# Substitutions in a nanobody against a DinB family protein

The target is a DinB family protein from Gammaproteobacteria: MRDTVVKNIRQRFRSYSLLFEQIAEDSLTLQLPVAMSKSVGEHMWCIVGARESYTRALLNGKWDGFACSLKSDSNYSEIKKALDDSSRSFDDALAAVKVWTEERDDLLVHLLEHETMHEGQLIRHLYALGETVPSSIKWA

The starting binder is a nanobody of 116 residues: QLQLVESGGGLVQAGGSLRLSCTASGSTSMMGWFRQGPGKEREFVAVIYISSGIIYYVDSVKGRFTISRDNAKNTLYLQMNSLKSEDTAVYYCAAVSEANRDKIYWGKGTRVTVSS

The predicted pose of the binder on its target:
Amino acid sequence: MRDTVVKNIRQRFRSYSLLFEQIAEDSLTLQLPVAMSKSVGEHMWCIVGARESYTRALLNGKWDGFACSLKSDSNYSEIKKALDDSSRSFDDALAAVKVWTEERDDLLVHLLEHETMHEGQLIRHLYALGETVPSSIKWA
Amino acid sequence: QLQLVESGGGLVQAGGSLRLSCTASGSTSMMGWFRQGPGKEREFVAVIYISSGIIYYVDSVKGRFTISRDNAKNTLYLQMNSLKSEDTAVYYCAAVSEANRDKIYWGKGTRVTVSS
Repeated sequence: MRDTVVKNIRQRFRSYSLLFEQIAEDSLTLQLPVAMSKSVGEHMWCIVGARESYTRALLNGKWDGFACSLKSDSNYSEIKKALDDSSRSFDDALAAVKVWTEERDDLLVHLLEHETMHEGQLIRHLYALGETVPSSIKWA
Repeated sequence: QLQLVESGGGLVQAGGSLRLSCTASGSTSMMGWFRQGPGKEREFVAVIYISSGIIYYVDSVKGRFTISRDNAKNTLYLQMNSLKSEDTAVYYCAAVSEANRDKIYWGKGTRVTVSS
């Protein structure tokens, strides 16, 4: 089961890379006219921060709070680099975990849930802007 | 195969300092320090991700331990200040090789004993 969850996390990482390449730089800050709706940049800031935070939590063996290394949610090249770096950091941390516990397995599931939740919101955001979604999104 | 050579362990009084070092034989994507205290599981202490430069510490050592790296020498350091008896452990250098990112490599460990 654990290997299947990790495989799906990696599929989400690839899906975000392809989705983000489709996004026009000047559309990063666009918001829908819905209260508390996130722009693409805000979604990516949260995704990067969660990957980094769950990665650190895997090393610690328990959740220890949210933090994001990104200074901006509107810089395309910085977000693109951070998406790549955060996916690589997850793989490196995964190699370092020797003792698997229920708490560590829960961290994997929570990361997958967080990735999927944001992807669903981004799909609706793109549709609201009249855009299409990349074919890398396998489920409708 | 990535090889890791550690040094710097020893006996030190509480409140004292030690510096550990670890030299890697090849390119790494992550390097770090883990420790295993008496009767305990091996635990994360500090890591550095080479590409991003991001550093993480376990909460119990924040502000007391500093990780650093000499890229030219491919050497990782752990400066341990304000040492406490609970820091007594075998300290292991760890690294993920750029050539094989699915596997972590371990040094032989260096013993740190903090006496009161």

The site is mostly helical. One stretch of the target presents Glu52, Thr55, Arg56, Leu59 and Asn60. Another runs from the polar Asp85, Arg88, Ser89 and Asp92 to the small, nonpolar Ala95 and Ala96, followed by Lys98 in a loop. Numbering is sequential along each chain and follows no antibody scheme.

Each step modifies the baseline, the best design so far. All structures and effects come from computational prediction, and none has been confirmed by experiment.

## Step 1: serine 29 to arginine

The binder's Ser29, which hydrogen-bonds to the target's Asp92, becomes arginine. With this substitution in place, the target is predicted to be engaged far worse than by the baseline. The variant has no reliable placement and is dropped. Arginine could pair with aspartate in principle, but it may be too long for this space.

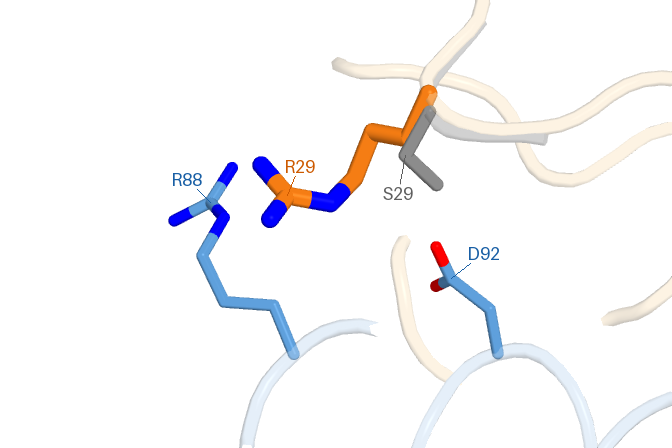
Serine 29 to arginine, overlaid on the baseline pose, with the old side chain gray, the new one orange and the target's Arg88 and Asp92 blue. In every panel, a dashed line is a polar contact in that particular model; the description keeps to bonds found in a majority of the models.

## Step 2: tyrosine 56 to arginine

Arginine replaces the binder's Tyr56, which hydrogen-bonds to the backbone of the target's Glu52 and rests against its Arg56. With arginine here, the binder is predicted to underperform the baseline by a wide margin. Its placement is uncertain, plausibly because a ring is lost and two positive charges meet. Tyrosine stays.

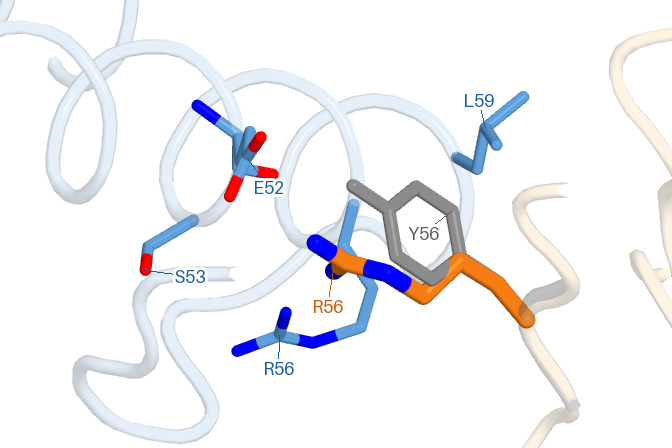
Tyrosine 56 to arginine, overlaid on the baseline pose, near the target's Glu52, Arg56 and Leu59.

## Step 3: tyrosine 49 to histidine

The binder's Tyr49, lying against the target's Ser89 and Asp92, becomes histidine. Predicted affinity is compromised, and the baseline stands. Histidine touches the same residues, but the binder's Ser51 loses its hydrogen bond to the target's Asp85. The binder's Tyr56 gains contact with the target's Thr55, while the binder's Lys62 nears the target's like-charged Arg56. A smaller, more polar ring may seat the nanobody differently.

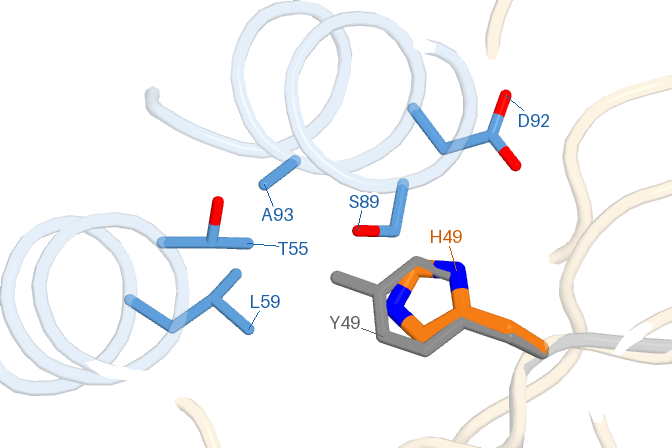
Tyrosine 49 to histidine, with the target's Leu59, Ser89 and Asp92.

## Step 4: aspartate 102 to glutamate

The binder's Asp102, which only grazes the target's Ala95, is lengthened to glutamate. The binder bearing this substitution is predicted to perform like the baseline, and it is not adopted. Glutamate remains just as peripheral, which probably explains the tolerance. Elsewhere, the binder's Trp106 loses contact with the target's Lys98.

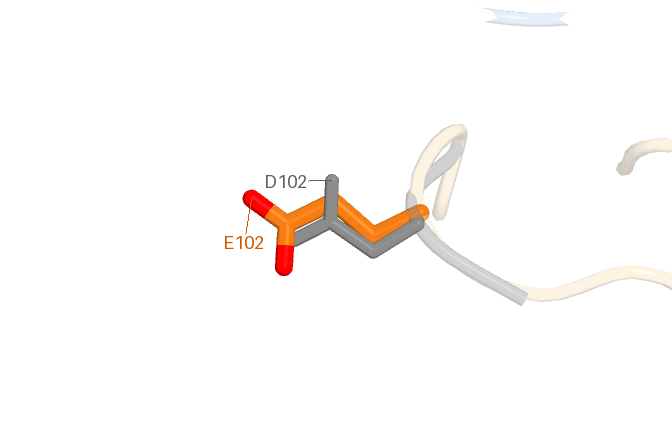
Aspartate 102 to glutamate, with no target residue close enough to draw.

## Step 5: tyrosine 49 to serine

Serine replaces the binder's Tyr49, removing the ring that meets the target's Ser89 and Asp92. With serine in place, modelled engagement of the target is much poorer than the baseline's. No dependable binding arrangement emerges, suggesting that a hydroxyl on a short side chain cannot stand in for the ring. The substitution is discarded.

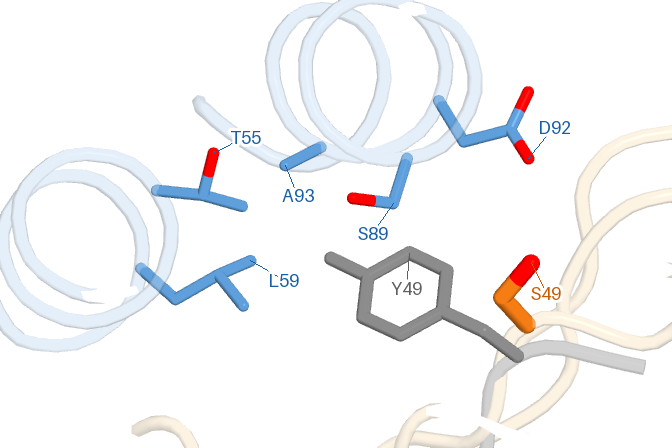
Tyrosine 49 to serine, with the target's Leu59, Ser89 and Asp92.

## Step 6: arginine 101 to aspartate

Aspartate replaces the binder's Arg101. That arginine forms a salt bridge with the target's Asp92 and, despite their shared charge, lies against the target's Arg88 and hydrogen-bonds to its backbone. With the charge reversed, the binder is predicted to fall far short of the baseline. It cannot be placed with confidence, probably because aspartate lacks the reach and would repel Asp92. Arginine is retained.

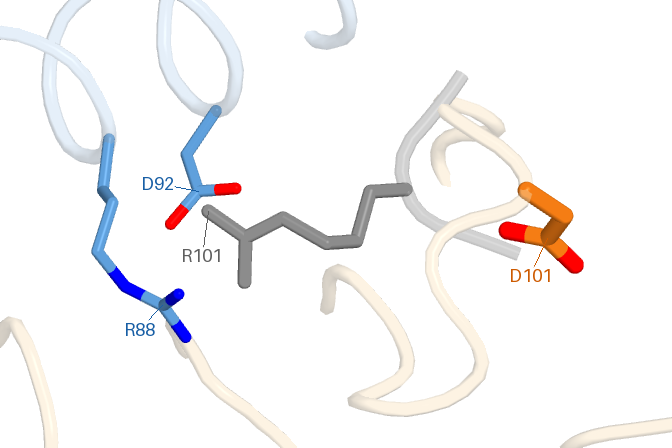
Arginine 101 to aspartate, overlaid on the baseline pose, near the target's Arg88 and Asp92.

## Step 7: methionine 30 to histidine

The binder's Met30, in contact with the target's Asp92, becomes histidine. Predicted affinity is severely compromised, so methionine stays. The variant finds no settled position, and a rigid, polar ring may be unable to fit where a flexible, nonpolar chain does.

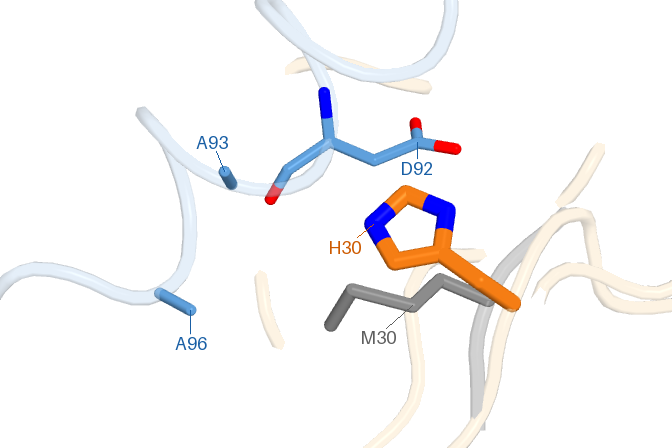
Methionine 30 to histidine, overlaid on the baseline pose, near the target's Asp92, Ala93 and Ala96.

## Step 8: tyrosine 56 to tryptophan

Tryptophan replaces the binder's Tyr56, whose partners are the target's Glu52 backbone and Arg56. The binder bearing tryptophan is predicted to outperform the baseline, and takes its place. The hydrogen bond is gone, but the larger ring spreads across the target's Glu52, Thr55, Arg56 and Leu59. Broader packing appears to repay that loss in this design.

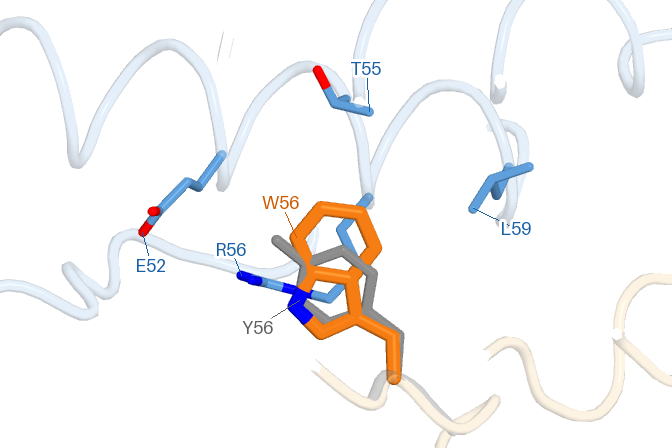
Tyrosine 56 to tryptophan, with the target's Glu52, Thr55, Arg56 and Leu59.

## Step 9: methionine 30 to asparagine and arginine 101 to isoleucine

The binder's Met30 becomes asparagine and its Arg101 isoleucine. Both original residues meet the target's Asp92, and Arg101 also holds the target's Arg88. With the pair in place, the target is predicted to be engaged far worse than by the baseline, which is kept. The modelled complex is unreliable. Losing the salt bridge is a plausible cause, but the two effects cannot be separated.

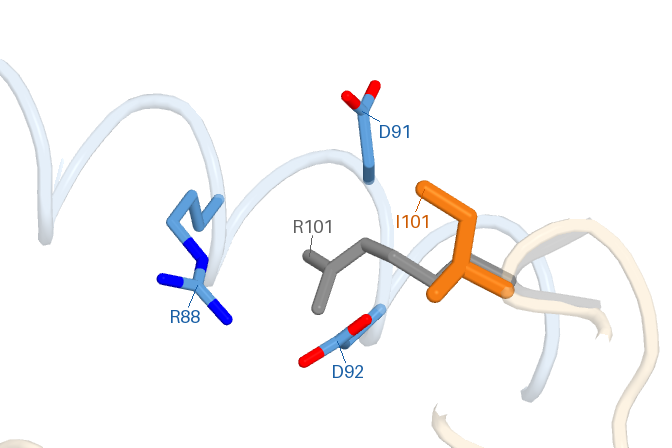
Arginine 101 to isoleucine, overlaid on the baseline pose, near the target's Arg88, Asp91 and Asp92.

## Step 10: serine 97 to tyrosine and lysine 103 to asparagine

The binder's Ser97, which has no consistent target contact, becomes tyrosine, and its Lys103, which brushes the target's Ala95, becomes asparagine. With both in place, the binder is predicted to outperform the baseline, and both are carried forward. The contacts are unchanged and do not explain the gain, which cannot be assigned to either substitution alone.

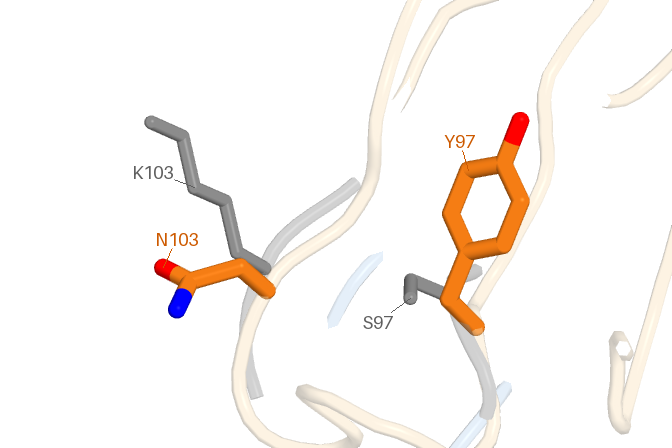
Serine 97 to tyrosine and lysine 103 to asparagine, with no target residue close enough to draw.

## Step 11: tyrosine 49 to phenylalanine

Phenylalanine replaces the binder's Tyr49, removing just the hydroxyl from the side chain beside the target's Ser89 and Asp92. Predicted affinity is improved, making this the new baseline. Phe49 keeps both contacts. The likely lesson is that the ring does the work, while the hydroxyl costs energy to bury without a good hydrogen-bond partner.

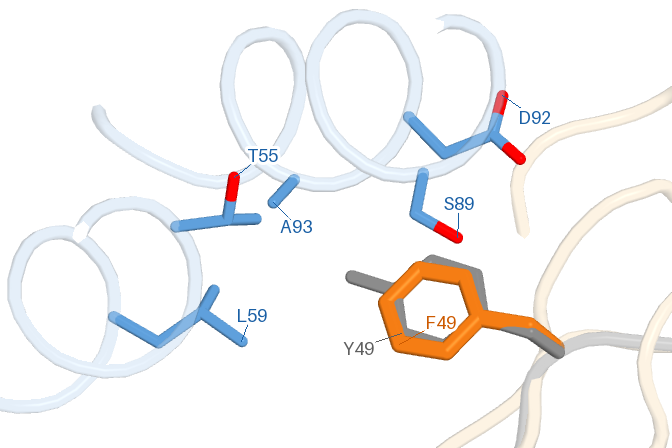
Tyrosine 49 to phenylalanine, with the target's Leu59, Ser89 and Asp92.

## Step 12: isoleucine 104 to alanine

The binder's Ile104, which covers the target's Ala95 and Ala96, is trimmed to alanine. The binder bearing alanine is predicted to match the baseline, so isoleucine stays. Alanine still reaches both residues, and the binder's Trp106 picks up contacts with the target's Ala96 and Lys98, perhaps making up for the lost bulk.

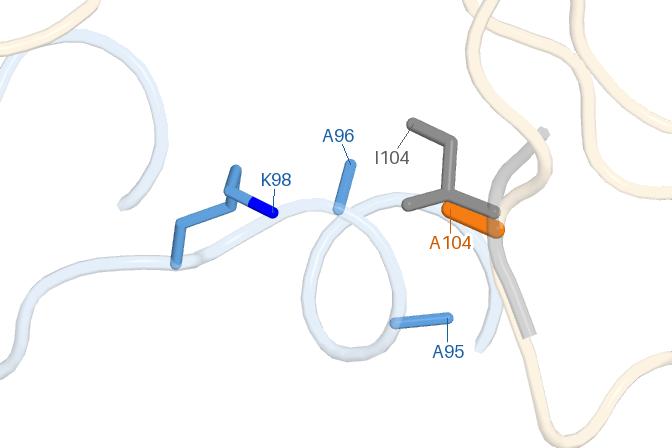
Isoleucine 104 to alanine, with the target's Ala95, Ala96 and Lys98.

## Step 13: phenylalanine 49 to arginine and isoleucine 104 to tyrosine

Arginine replaces the binder's Phe49, beside the target's Ser89 and Asp92, and tyrosine replaces the binder's Ile104, over the target's Ala95 and Ala96. With these in place, computed engagement of the target drops far below the baseline's, and neither is kept. No convincing complex results. A buried charge at 49 or crowding at 104 could each be responsible.

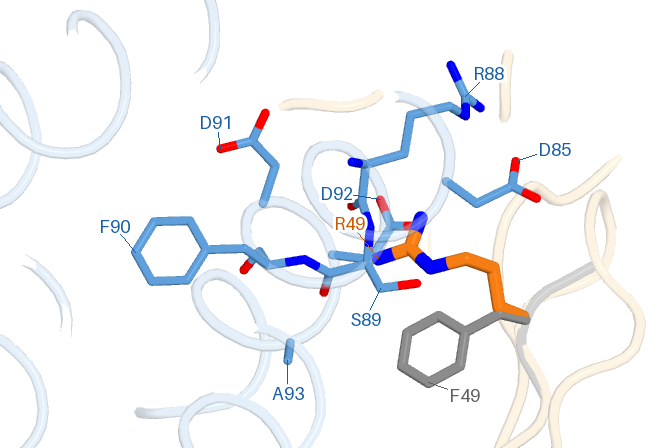
Phenylalanine 49 to arginine, overlaid on the baseline pose, near the target's Asp85, Arg88, Ser89 and Asp92.

## Step 14: tryptophan 56 to arginine and glutamate 98 to aspartate

The binder's Trp56, covering the patch around the target's Arg56, becomes arginine. The binder's Glu98, salt-bridged to the target's Arg88, becomes aspartate. With both in place, the binder is predicted to underperform the baseline greatly and is set aside. Its placement is doubtful, as with arginine in step 2, although the shorter acid may also contribute.

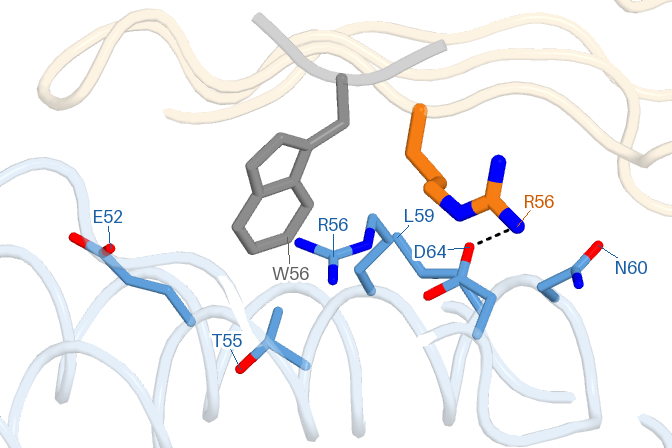
Tryptophan 56 to arginine, with the target's Glu52, Thr55, Arg56 and Leu59.

## Step 15: phenylalanine 49 to threonine

The binder's Phe49, set against the target's Ser89 and Asp92, becomes threonine. Predicted affinity is heavily compromised, and phenylalanine is retained. Threonine only skims Ser89 and no longer reaches Asp92, so it is probably too short to fill the ring's space.

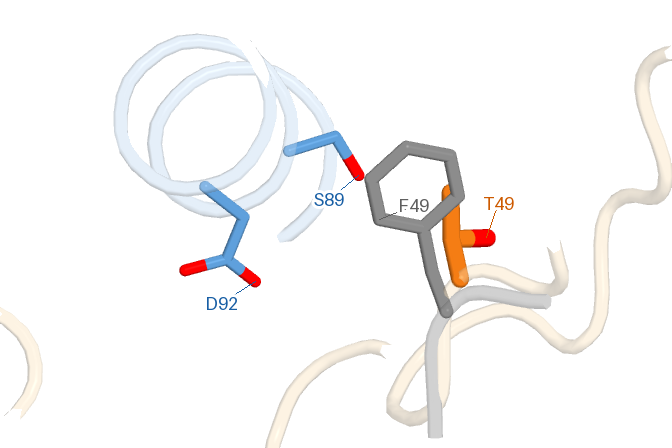
Phenylalanine 49 to threonine, with the target's Ser89 and Asp92.

## Step 16: tryptophan 56 to tyrosine and asparagine 103 to lysine

Two binder residues return to their starting identities: Trp56, which spans the target's Glu52, Thr55, Arg56 and Leu59, and Asn103, at the fringe of the target's Ala95. The binder bearing both reversions is predicted to perform like the baseline, which stands. Tyrosine recovers its hydrogen bond to the target's Glu52 backbone and leans on its Arg56, while lysine stays peripheral. Tryptophan's earlier advantage may depend on the surrounding sequence, or the reversions may offset each other.

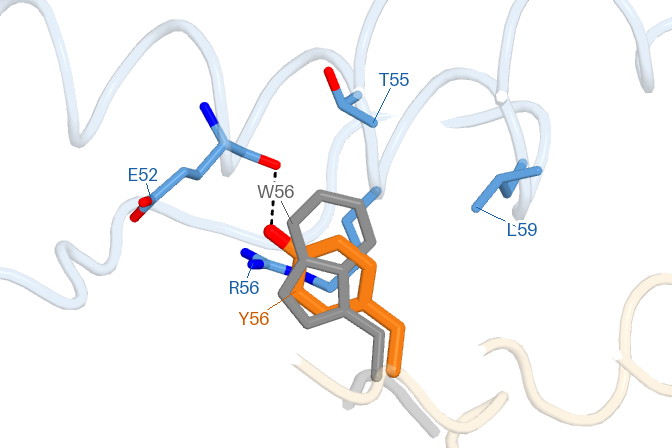
Tryptophan 56 to tyrosine, with the target's Glu52, Thr55, Arg56 and Leu59.

## The resulting design

The best design overall is the baseline from step 11: QLQLVESGGGLVQAGGSLRLSCTASGSTSMMGWFRQGPGKEREFVAVIFISSGIIWYVDSVKGRFTISRDNAKNTLYLQMNSLKSEDTAVYYCAAVYEANRDNIYWGKGTRVTVSS

It carries tyrosine 49 to phenylalanine, tyrosine 56 to tryptophan, serine 97 to tyrosine and lysine 103 to asparagine. It is predicted to bind far better than the starting nanobody, and its interface is modelled with confidence.

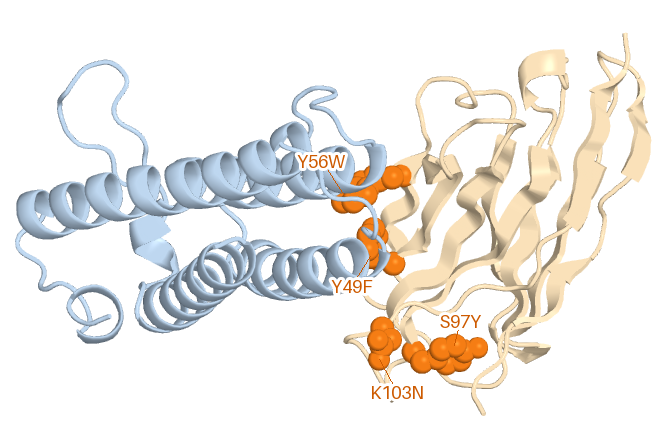
The whole final complex, with the target pale blue, the binder pale orange and the side chains that differ from the start as orange spheres.

## What this target wants from a binder

The predictions favor a binder that surrounds the target's Asp92 and Arg88. The binder's Arg101 and Glu98 supply their respective salt bridges, its small Ser29 hydrogen-bonds to both, and its Met30, Phe49 and Val96 close around Asp92. Nearby, the binder's Ser51 hydrogen-bonds to the target's Asp85.

They also favor two aromatic side chains on the binder. Position 49 does best with phenylalanine, followed by tyrosine. Position 56 suits tryptophan, though tyrosine remains a reasonable alternative. Toward the edge there is more freedom: binder position 104 accepts isoleucine or alanine, and 102 either acid. Tyr97 and Asn103 are favored as a pair, for reasons the contacts do not reveal.

The predictions argue against histidine or short polar residues at binder position 49, arginine at 29 or 56, histidine at 30 and aspartate at 101. Although the site is rich in acids, every variant that introduces an arginine has much poorer predicted binding, which suggests that local fit matters more here than added positive charge.